Mutations in an antibody Fv modelled against ribosomal protein uL29

The target was the bacterial large ribosomal subunit protein uL29: MNADELRSLEVVDLEAKVKALEEDLFKVRFQHATAQLSDTSKIGKAKRLLARARTLLAERKAAAAS

The starting Fv, numbered sequentially along each chain, was: VH: EVKLQESGPGLVAPSQSLSITCTVSGFSLTDYDVNWVRQPPGKGLEWLGMIDLDGDAYYNSALKSRLSISKDNSKSQVFLKMNSLQTDDTARYYCARFEVGDGNKLTIYWGQGTSVTVSS VL: DIELTQSPASLAVSLGQRATISCRASKSLTGFAGLMMFWYQQKPGQPPKLLIYLVSNRASGVPDRFWGSGSGTDFTLNIHPVEEEDAATYYCQHIGLDYTTFGAGTKLEIK

The predicted pose of the binder on its target:
Amino acid sequence: MNADELRSLEVVDLEAKVKALEEDLFKVRFQHATAQLSDTSKIGKAKRLLARARTLLAERKAAAAS
Amino acid sequence: EVKLQESGPGLVAPSQSLSITCTVSGFSLTDYDVNWVRQPPGKGLEWLGMIDLDGDAYYNSALKSRLSISKDNSKSQVFLKMNSLQTDDTARYYCARFEVGDGNKLTIYWGQGTSVTVSS
Amino acid sequence: DIELTQSPASLAVSLGQRATISCRASKSLTGFAGLMMFWYQQKPGQPPKLLIYLVSNRASGVPDRFWGSGSGTDFTLNIHPVEEEDAATYYCQHIGLDYTTFGAGTKLEIK
């Protein structure tokens, strides 16, 4: 999912997406820890997508409160 | 063989800055995060922060204003800096790799730690 | 951020009996996040030694009298039968995505 797709989500759906991305990052770290991950660039990609989603959620919550 | 080793000043005066170096071997800093933990004498473990494989640093929120973590991937070194030391910063300081796994070996690696005393 | 509450802070157990140490997370940990629970043994003057990784797996060289279990908010370390060399402080740990947290520790004494 790209940044434009994240921006189209409502706050409750973006919250759910952030949680799904957190779980995906835990899964990728688990796969790395058990030698099931051959492409370590997936860790960095998952981290960056999660960071983007968290930033958008914070912006949406700030906007909703105003 | 995965190894982490801390090197620090031992004794530091109050209000000064602490600098500790963690030298790693047996793995690349581009593949693994490194964490800093301290333990005051007779007390529990306190996480200070970490630096991830991309070089982004994350900190314990209670200490964030005084901490800086950086690394040099080519030298296999991670650096901890803490400003404005007080006597309650006296502790053993560890670096550690908390990511489980290294091929078939499922474990976590700690350095031996370095003792830092903050005293006049 | 997740806080971990260990209980009890200390306990005294007779040789051969069971020691049970509890670690409670401030939020329910589900999915793969719930697997990121670890237990350490620490004796004075030594760095922490990993006992249990990923909730219930024993680290290399750890005898099977140590075992972990739990899910959600409640995780436990069990030692049975307790032996003299088990006198130590035990810590739980959760390894998050951009943080880690430790319980305050439980001191086990042999009475």

All structures and binding outcomes were computed rather than measured.

The first mutant changed light-chain leucine 54 to isoleucine and leucine 97 to phenylalanine, and the predicted verdict was a loss. Leu54 had rested on target Phe30, and Leu97 on target Glu22, Leu25 and Phe26. The mutant could not be placed reliably, leaving the cause unclear.

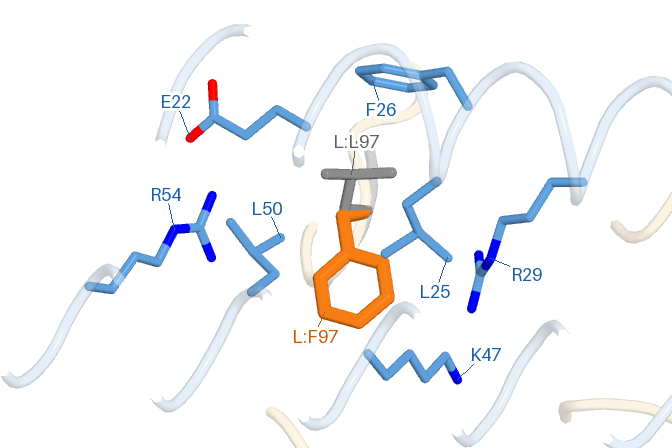
Light-chain leucine 97 to phenylalanine, overlaid on the earlier pose near target Glu22, Leu25 and Phe26, with the old side chain gray, the new orange and target residues blue. Only one of the repeated predictions is pictured each time, with dashes for its possible hydrogen bonds; only those that persist from model to model count as bonds in the text.

For heavy-chain valine 100 to leucine, with light-chain leucine 97 to tyrosine and aspartate 98 to alanine, predicted binding was lower. Val100 had contacted target Ala33, and alanine could not reproduce the salt bridge from Asp98 to target Arg54, but this pose was also too uncertain to interpret.

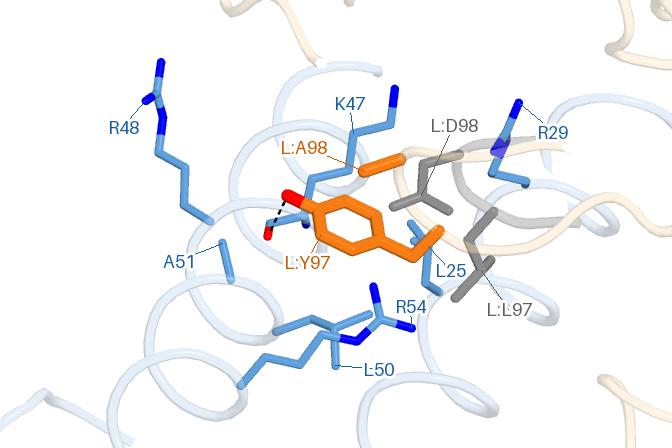
Light-chain leucine 97 to tyrosine and aspartate 98 to alanine, with target Leu25, Leu50 and Arg54.

Our calculations indicated that heavy-chain leucine 53 to phenylalanine and glutamate 99 to leucine, with light-chain aspartate 98 to glutamate, favored complex formation. In CDR-H2, Phe53 packed against target His32 and Ile43, where leucine had only grazed Ile43 and Lys47. In CDR-H3, Leu99 traded a salt bridge with target Arg29 for contact with Phe30, while Glu98 still paired with target Arg54. The pose shifted, and heavy-chain Asp52 now bridged to Arg29. Added nonpolar packing plausibly helped, and this mutant became the incumbent.

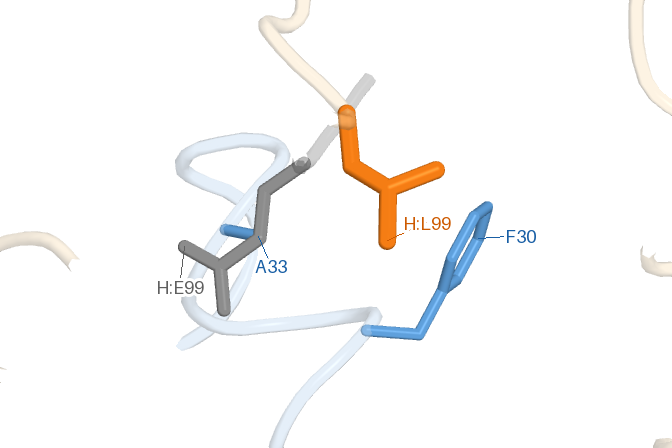
Heavy-chain glutamate 99 to leucine, with the old binder overlaid on the new pose beside target Phe30 and Ala33.

Heavy-chain tyrosine 32 to glutamine, aspartate 52 to asparagine and tyrosine 58 to isoleucine were together computed to be neutral, and the incumbent stayed. Gln32 only brushed target His32 and Ala33, which tyrosine had packed against, and Ile58 lost a marginal contact. Asn52 replaced salt bridges to target Arg29 and Lys47 with a hydrogen bond to Arg29, suggesting that this charge was dispensable.

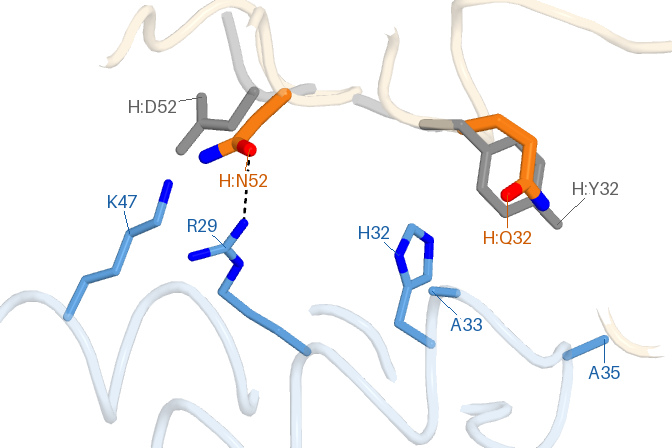
Heavy-chain aspartate 52 to asparagine and tyrosine 32 to glutamine, with target Arg29, His32, Ala33 and Lys47.

For light-chain phenylalanine 32 to leucine and leucine 97 to tyrosine, modelled binding was lower. In CDR-L1, Phe32 had lain across target Glu23, Phe26, Lys27 and Phe30, with a backbone hydrogen bond to Glu23. Leucine lost hold of Glu23, and heavy-chain Leu99 and Leu106 left Phe30. These losses apparently outweighed the new reach of Tyr97 to target Leu50.

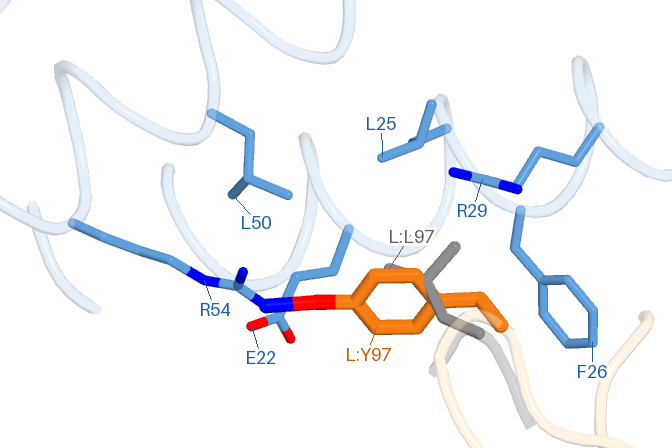
Light-chain leucine 97 to tyrosine, with target Glu22, Leu25, Phe26 and Leu50.

The calculations indicated that heavy-chain tyrosine 32 to serine and aspartate 56 to glycine hardly affected complex formation. Packing on target His32 and Ala33 and a salt bridge to target Lys47 disappeared, so neither seemed essential. The mutant was not retained.

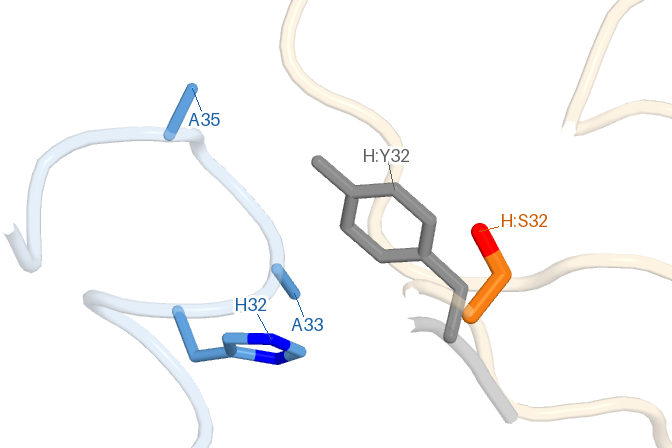
Heavy-chain tyrosine 32 to serine, with target His32 and Ala33.

Heavy-chain phenylalanine 53 to leucine, glycine 101 to phenylalanine and leucine 106 to isoleucine gave a predicted loss. Leu53 kept target Ile43 but exchanged His32 for Thr40. Phe101 gained target Thr34, and Ile106 preserved contacts with target Phe30 and Thr34. Removal of the ring beside His32 was one possible cause.

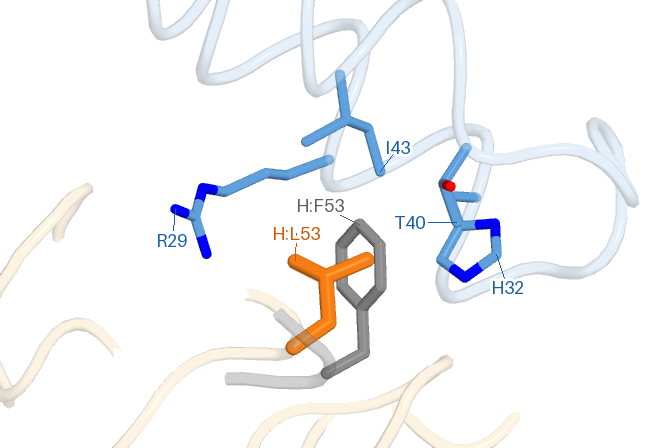
Heavy-chain phenylalanine 53 to leucine, with target His32, Thr40 and Ile43.

For heavy-chain tyrosine 32 to histidine and valine 100 to isoleucine, with light-chain leucine 97 to tryptophan, expected binding fell. The histidine made no stable contact, and Ile100 remained peripheral. Trp97 gave up target Glu22 while reaching Arg29, Lys47 and Leu50, so broader contact did not guarantee a better fit.

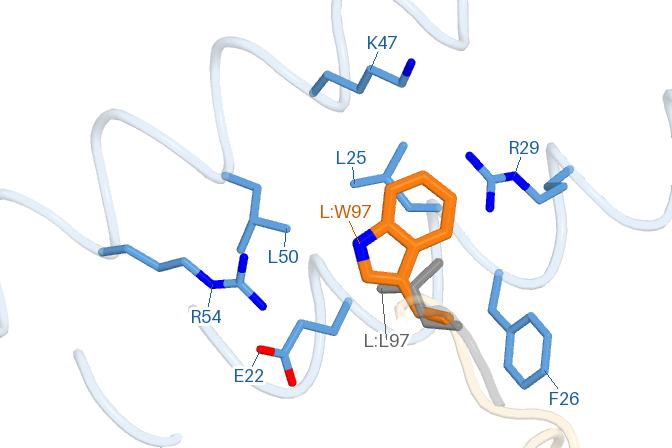
Light-chain leucine 97 to tryptophan, with target Glu22, Leu25, Phe26, Arg29, Lys47 and Leu50.

Our calculations found heavy-chain tyrosine 32 to tryptophan and light-chain phenylalanine 32 to tryptophan neutral toward complex formation. Both indoles reproduced their predecessors' contacts, while gains and losses elsewhere seemingly cancelled. Larger rings appeared tolerated, but the incumbent stood.

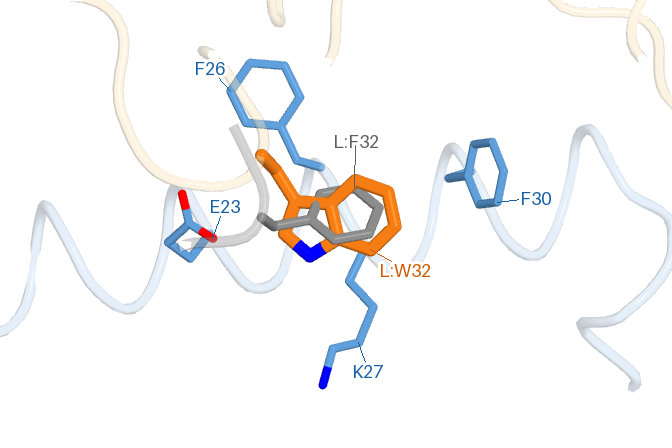
Light-chain phenylalanine 32 to tryptophan, with target Glu23, Phe26, Lys27 and Phe30.

For heavy-chain methionine 50 to threonine, tyrosine 58 to glycine and glycine 101 to leucine, the computed verdict was neutral, and none was kept. Faint contacts with target Arg29 and Lys47 vanished. Leu101 reached target Thr34 and Gln36, but heavy-chain Leu106 left Thr34, perhaps cancelling the benefit.

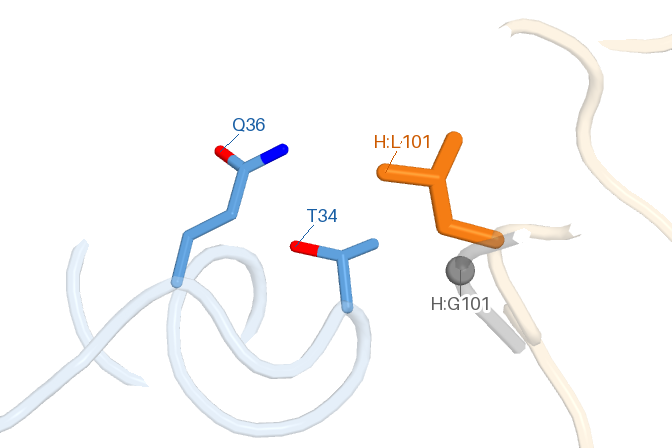
Heavy-chain glycine 101 to leucine, with target Thr34 and Gln36.

With heavy-chain arginine 97 to tryptophan, light-chain glycine 31 to leucine and light-chain leucine 97 to tryptophan, predicted binding was lower. The heavy-chain tryptophan made no lasting contact, and Leu31 packed on target Glu23 as light-chain Phe32 lost that packing. The light-chain tryptophan met target Phe26 and Arg29 but abandoned Glu22 and Leu25, again suggesting that a ring fitted poorly there.

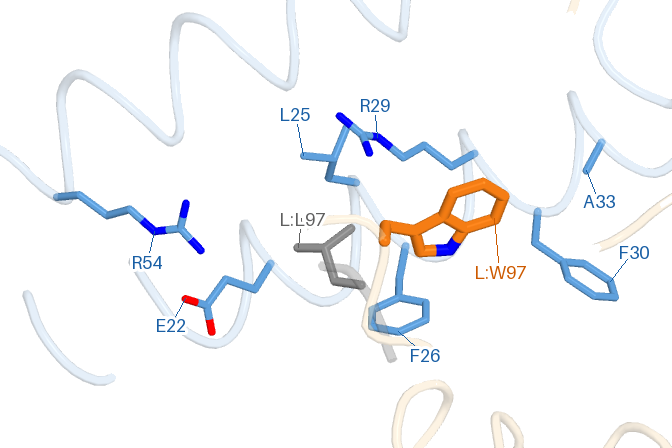
Light-chain leucine 97 to tryptophan, with target Glu22, Leu25, Phe26 and Arg29.

The calculations indicated that heavy-chain phenylalanine 53 to tyrosine and light-chain phenylalanine 32 to glutamate strongly disfavored complex formation. Glu32 lost target Lys27 and Phe30 and put a negative charge beside target Glu23, probably adding repulsion to poorer packing. Tyr53 left target His32 for Lys47 and a hydrogen bond to the Gly44 backbone, and may also have contributed.

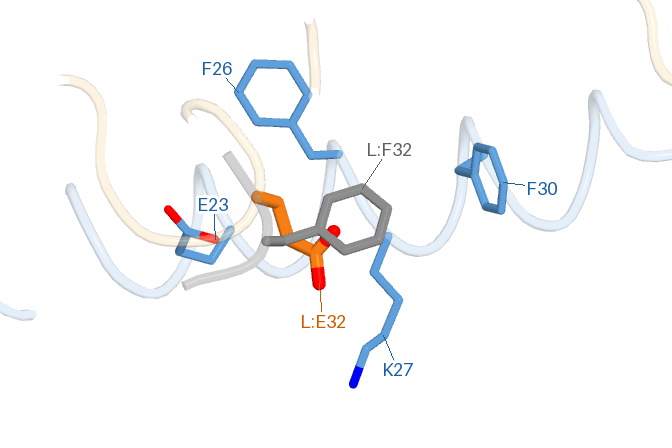
Light-chain phenylalanine 32 to glutamate, with target Glu23, Phe26, Lys27 and Phe30.

Heavy-chain glycine 103 to glutamate with light-chain leucine 97 to proline was computed as a loss. Glu103 gained contact with target Phe30, an unlikely partner for a carboxylate. The compact Pro97 kept target Phe26 and gained a backbone hydrogen bond to Arg29, but lost Glu22 and Leu25. The salt bridge from heavy-chain Asp33 to Arg29 also broke.

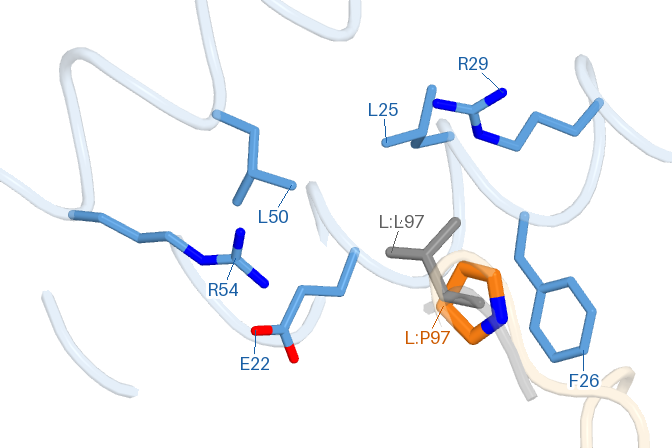
Light-chain leucine 97 to proline, with target Glu22, Leu25, Phe26 and Arg29.

For heavy-chain tyrosine 32 to arginine and glycine 101 to leucine, predicted binding was higher, and this mutant became the incumbent. Arg32 replaced ring packing with a hydrogen bond to the backbone of target His32, a natural role for a long hydrogen-bond donor. Leu101 packed on target Thr34, which glycine had scarcely reached. Its earlier appearance in a neutral mutant hinted at a role for Arg32, although different accompanying mutations prevented firm attribution.

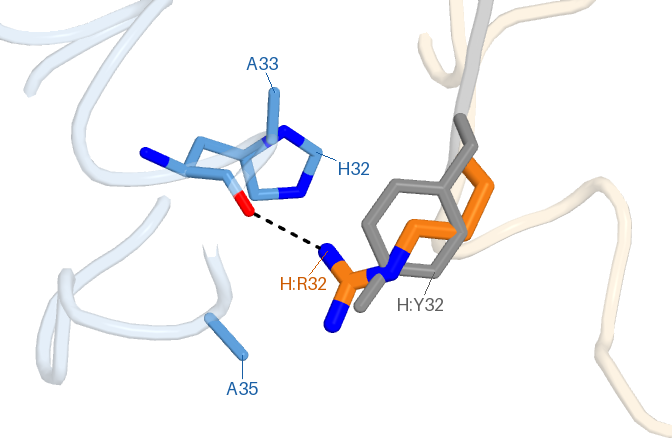
Heavy-chain tyrosine 32 to arginine, with target His32 and Ala33.

Our calculations indicated that heavy-chain aspartate 52 to tryptophan and isoleucine 108 to threonine favored complex formation, and both were carried forward. Trp52 packed against target Arg29 and Lys47 in place of salt bridges, and heavy-chain Met50 also settled onto Arg29. An indole can cover the aliphatic stems of such residues and attract their charges. Since position 108 made no stable contact in either form, Trp52 was the likelier contributor.

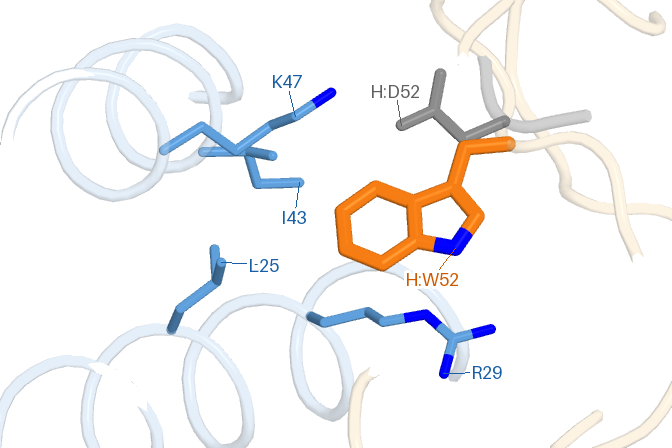
Heavy-chain aspartate 52 to tryptophan, with target Arg29 and Lys47.

Heavy-chain phenylalanine 53 to leucine and aspartate 56 to methionine, with light-chain leucine 97 to isoleucine, gave a large predicted loss. Leu53 lost target Ile43, Met56 forfeited the salt bridge to target Lys47, and Met50 left target Arg29, whereas Ile97 kept its predecessor's contacts. Removing Asp56 had been tolerated earlier, so the missing ring, or several CDR-H2 losses combined, offered a likelier explanation.

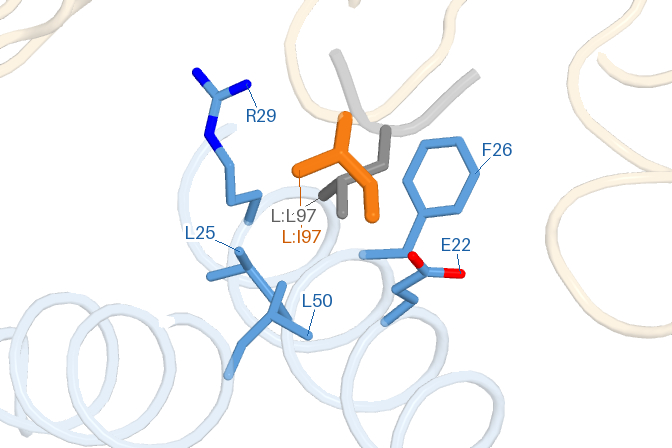
Light-chain leucine 97 to isoleucine, with target Glu22, Leu25, Phe26 and Arg29.

For heavy-chain leucine 106 to valine and light-chain leucine 54 to arginine, modelled binding was lower. Both leucines had packed on target Phe30. The shorter valine no longer reached it, and arginine kept contact but brought a charge, plausibly weakening the nonpolar enclosure of that ring.

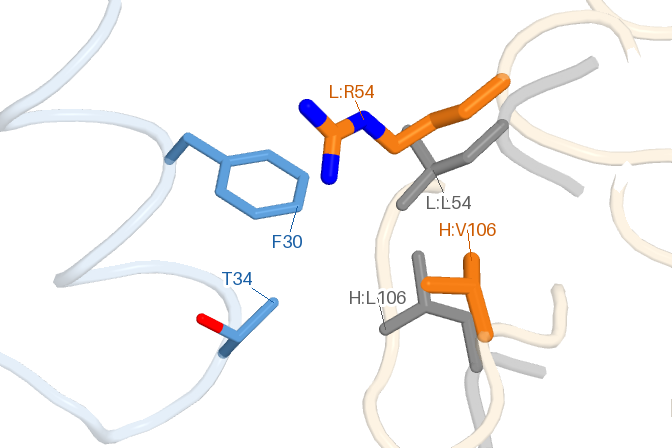
Light-chain leucine 54 to arginine and heavy-chain leucine 106 to valine, with target Phe30 and Thr34.

The best design combined heavy-chain Arg32, Trp52, Phe53, Leu99, Leu101 and Thr108 with light-chain Glu98, and was predicted to bind far better than the start, through a confidently modelled interface: VH: EVKLQESGPGLVAPSQSLSITCTVSGFSLTDRDVNWVRQPPGKGLEWLGMIWFDGDAYYNSALKSRLSISKDNSKSQVFLKMNSLQTDDTARYYCARFLVLDGNKLTTYWGQGTSVTVSS VL: DIELTQSPASLAVSLGQRATISCRASKSLTGFAGLMMFWYQQKPGQPPKLLIYLVSNRASGVPDRFWGSGSGTDFTLNIHPVEEEDAATYYCQHIGLEYTTFGAGTKLEIK

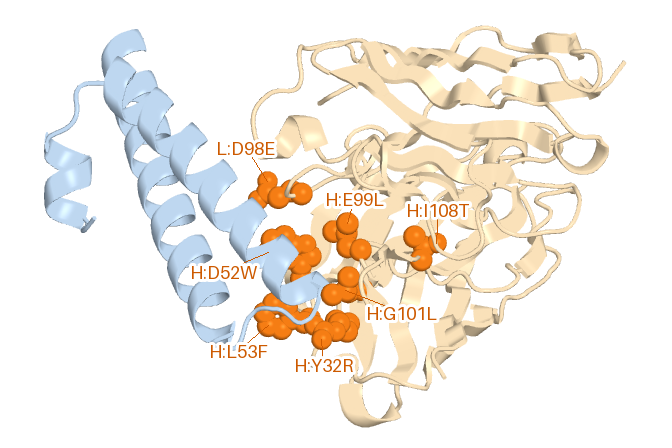
The final complex, with the target pale blue, the binder pale orange and side chains differing from the start as orange spheres.

Overall, the predictions favored nonpolar cover for target Phe26 and Phe30, supplied by an aromatic at light-chain 32, light-chain Met36 and Leu54, and heavy-chain Leu99 and Leu106. They favored leucine at light-chain 97 against target Glu22, Leu25 and Phe26, as every mutant replacing it fared worse. On the heavy chain, they favored Phe53 against target His32 and Ile43, Trp52 across target Arg29 and Lys47, and Arg32 at the target His32 backbone together with Leu101 at target Thr34. Acidic partners for the target's basic residues remained: heavy-chain Asp33 for Arg29, Asp54 and Asp56 for Lys47, and light-chain Glu98 for Arg54. The predictions argued against negative charge beside target Glu23, charged or shortened side chains around target Phe30, and leucine or tyrosine at heavy-chain 53. Because no mutation was tested alone, each of these preferences remained an inference.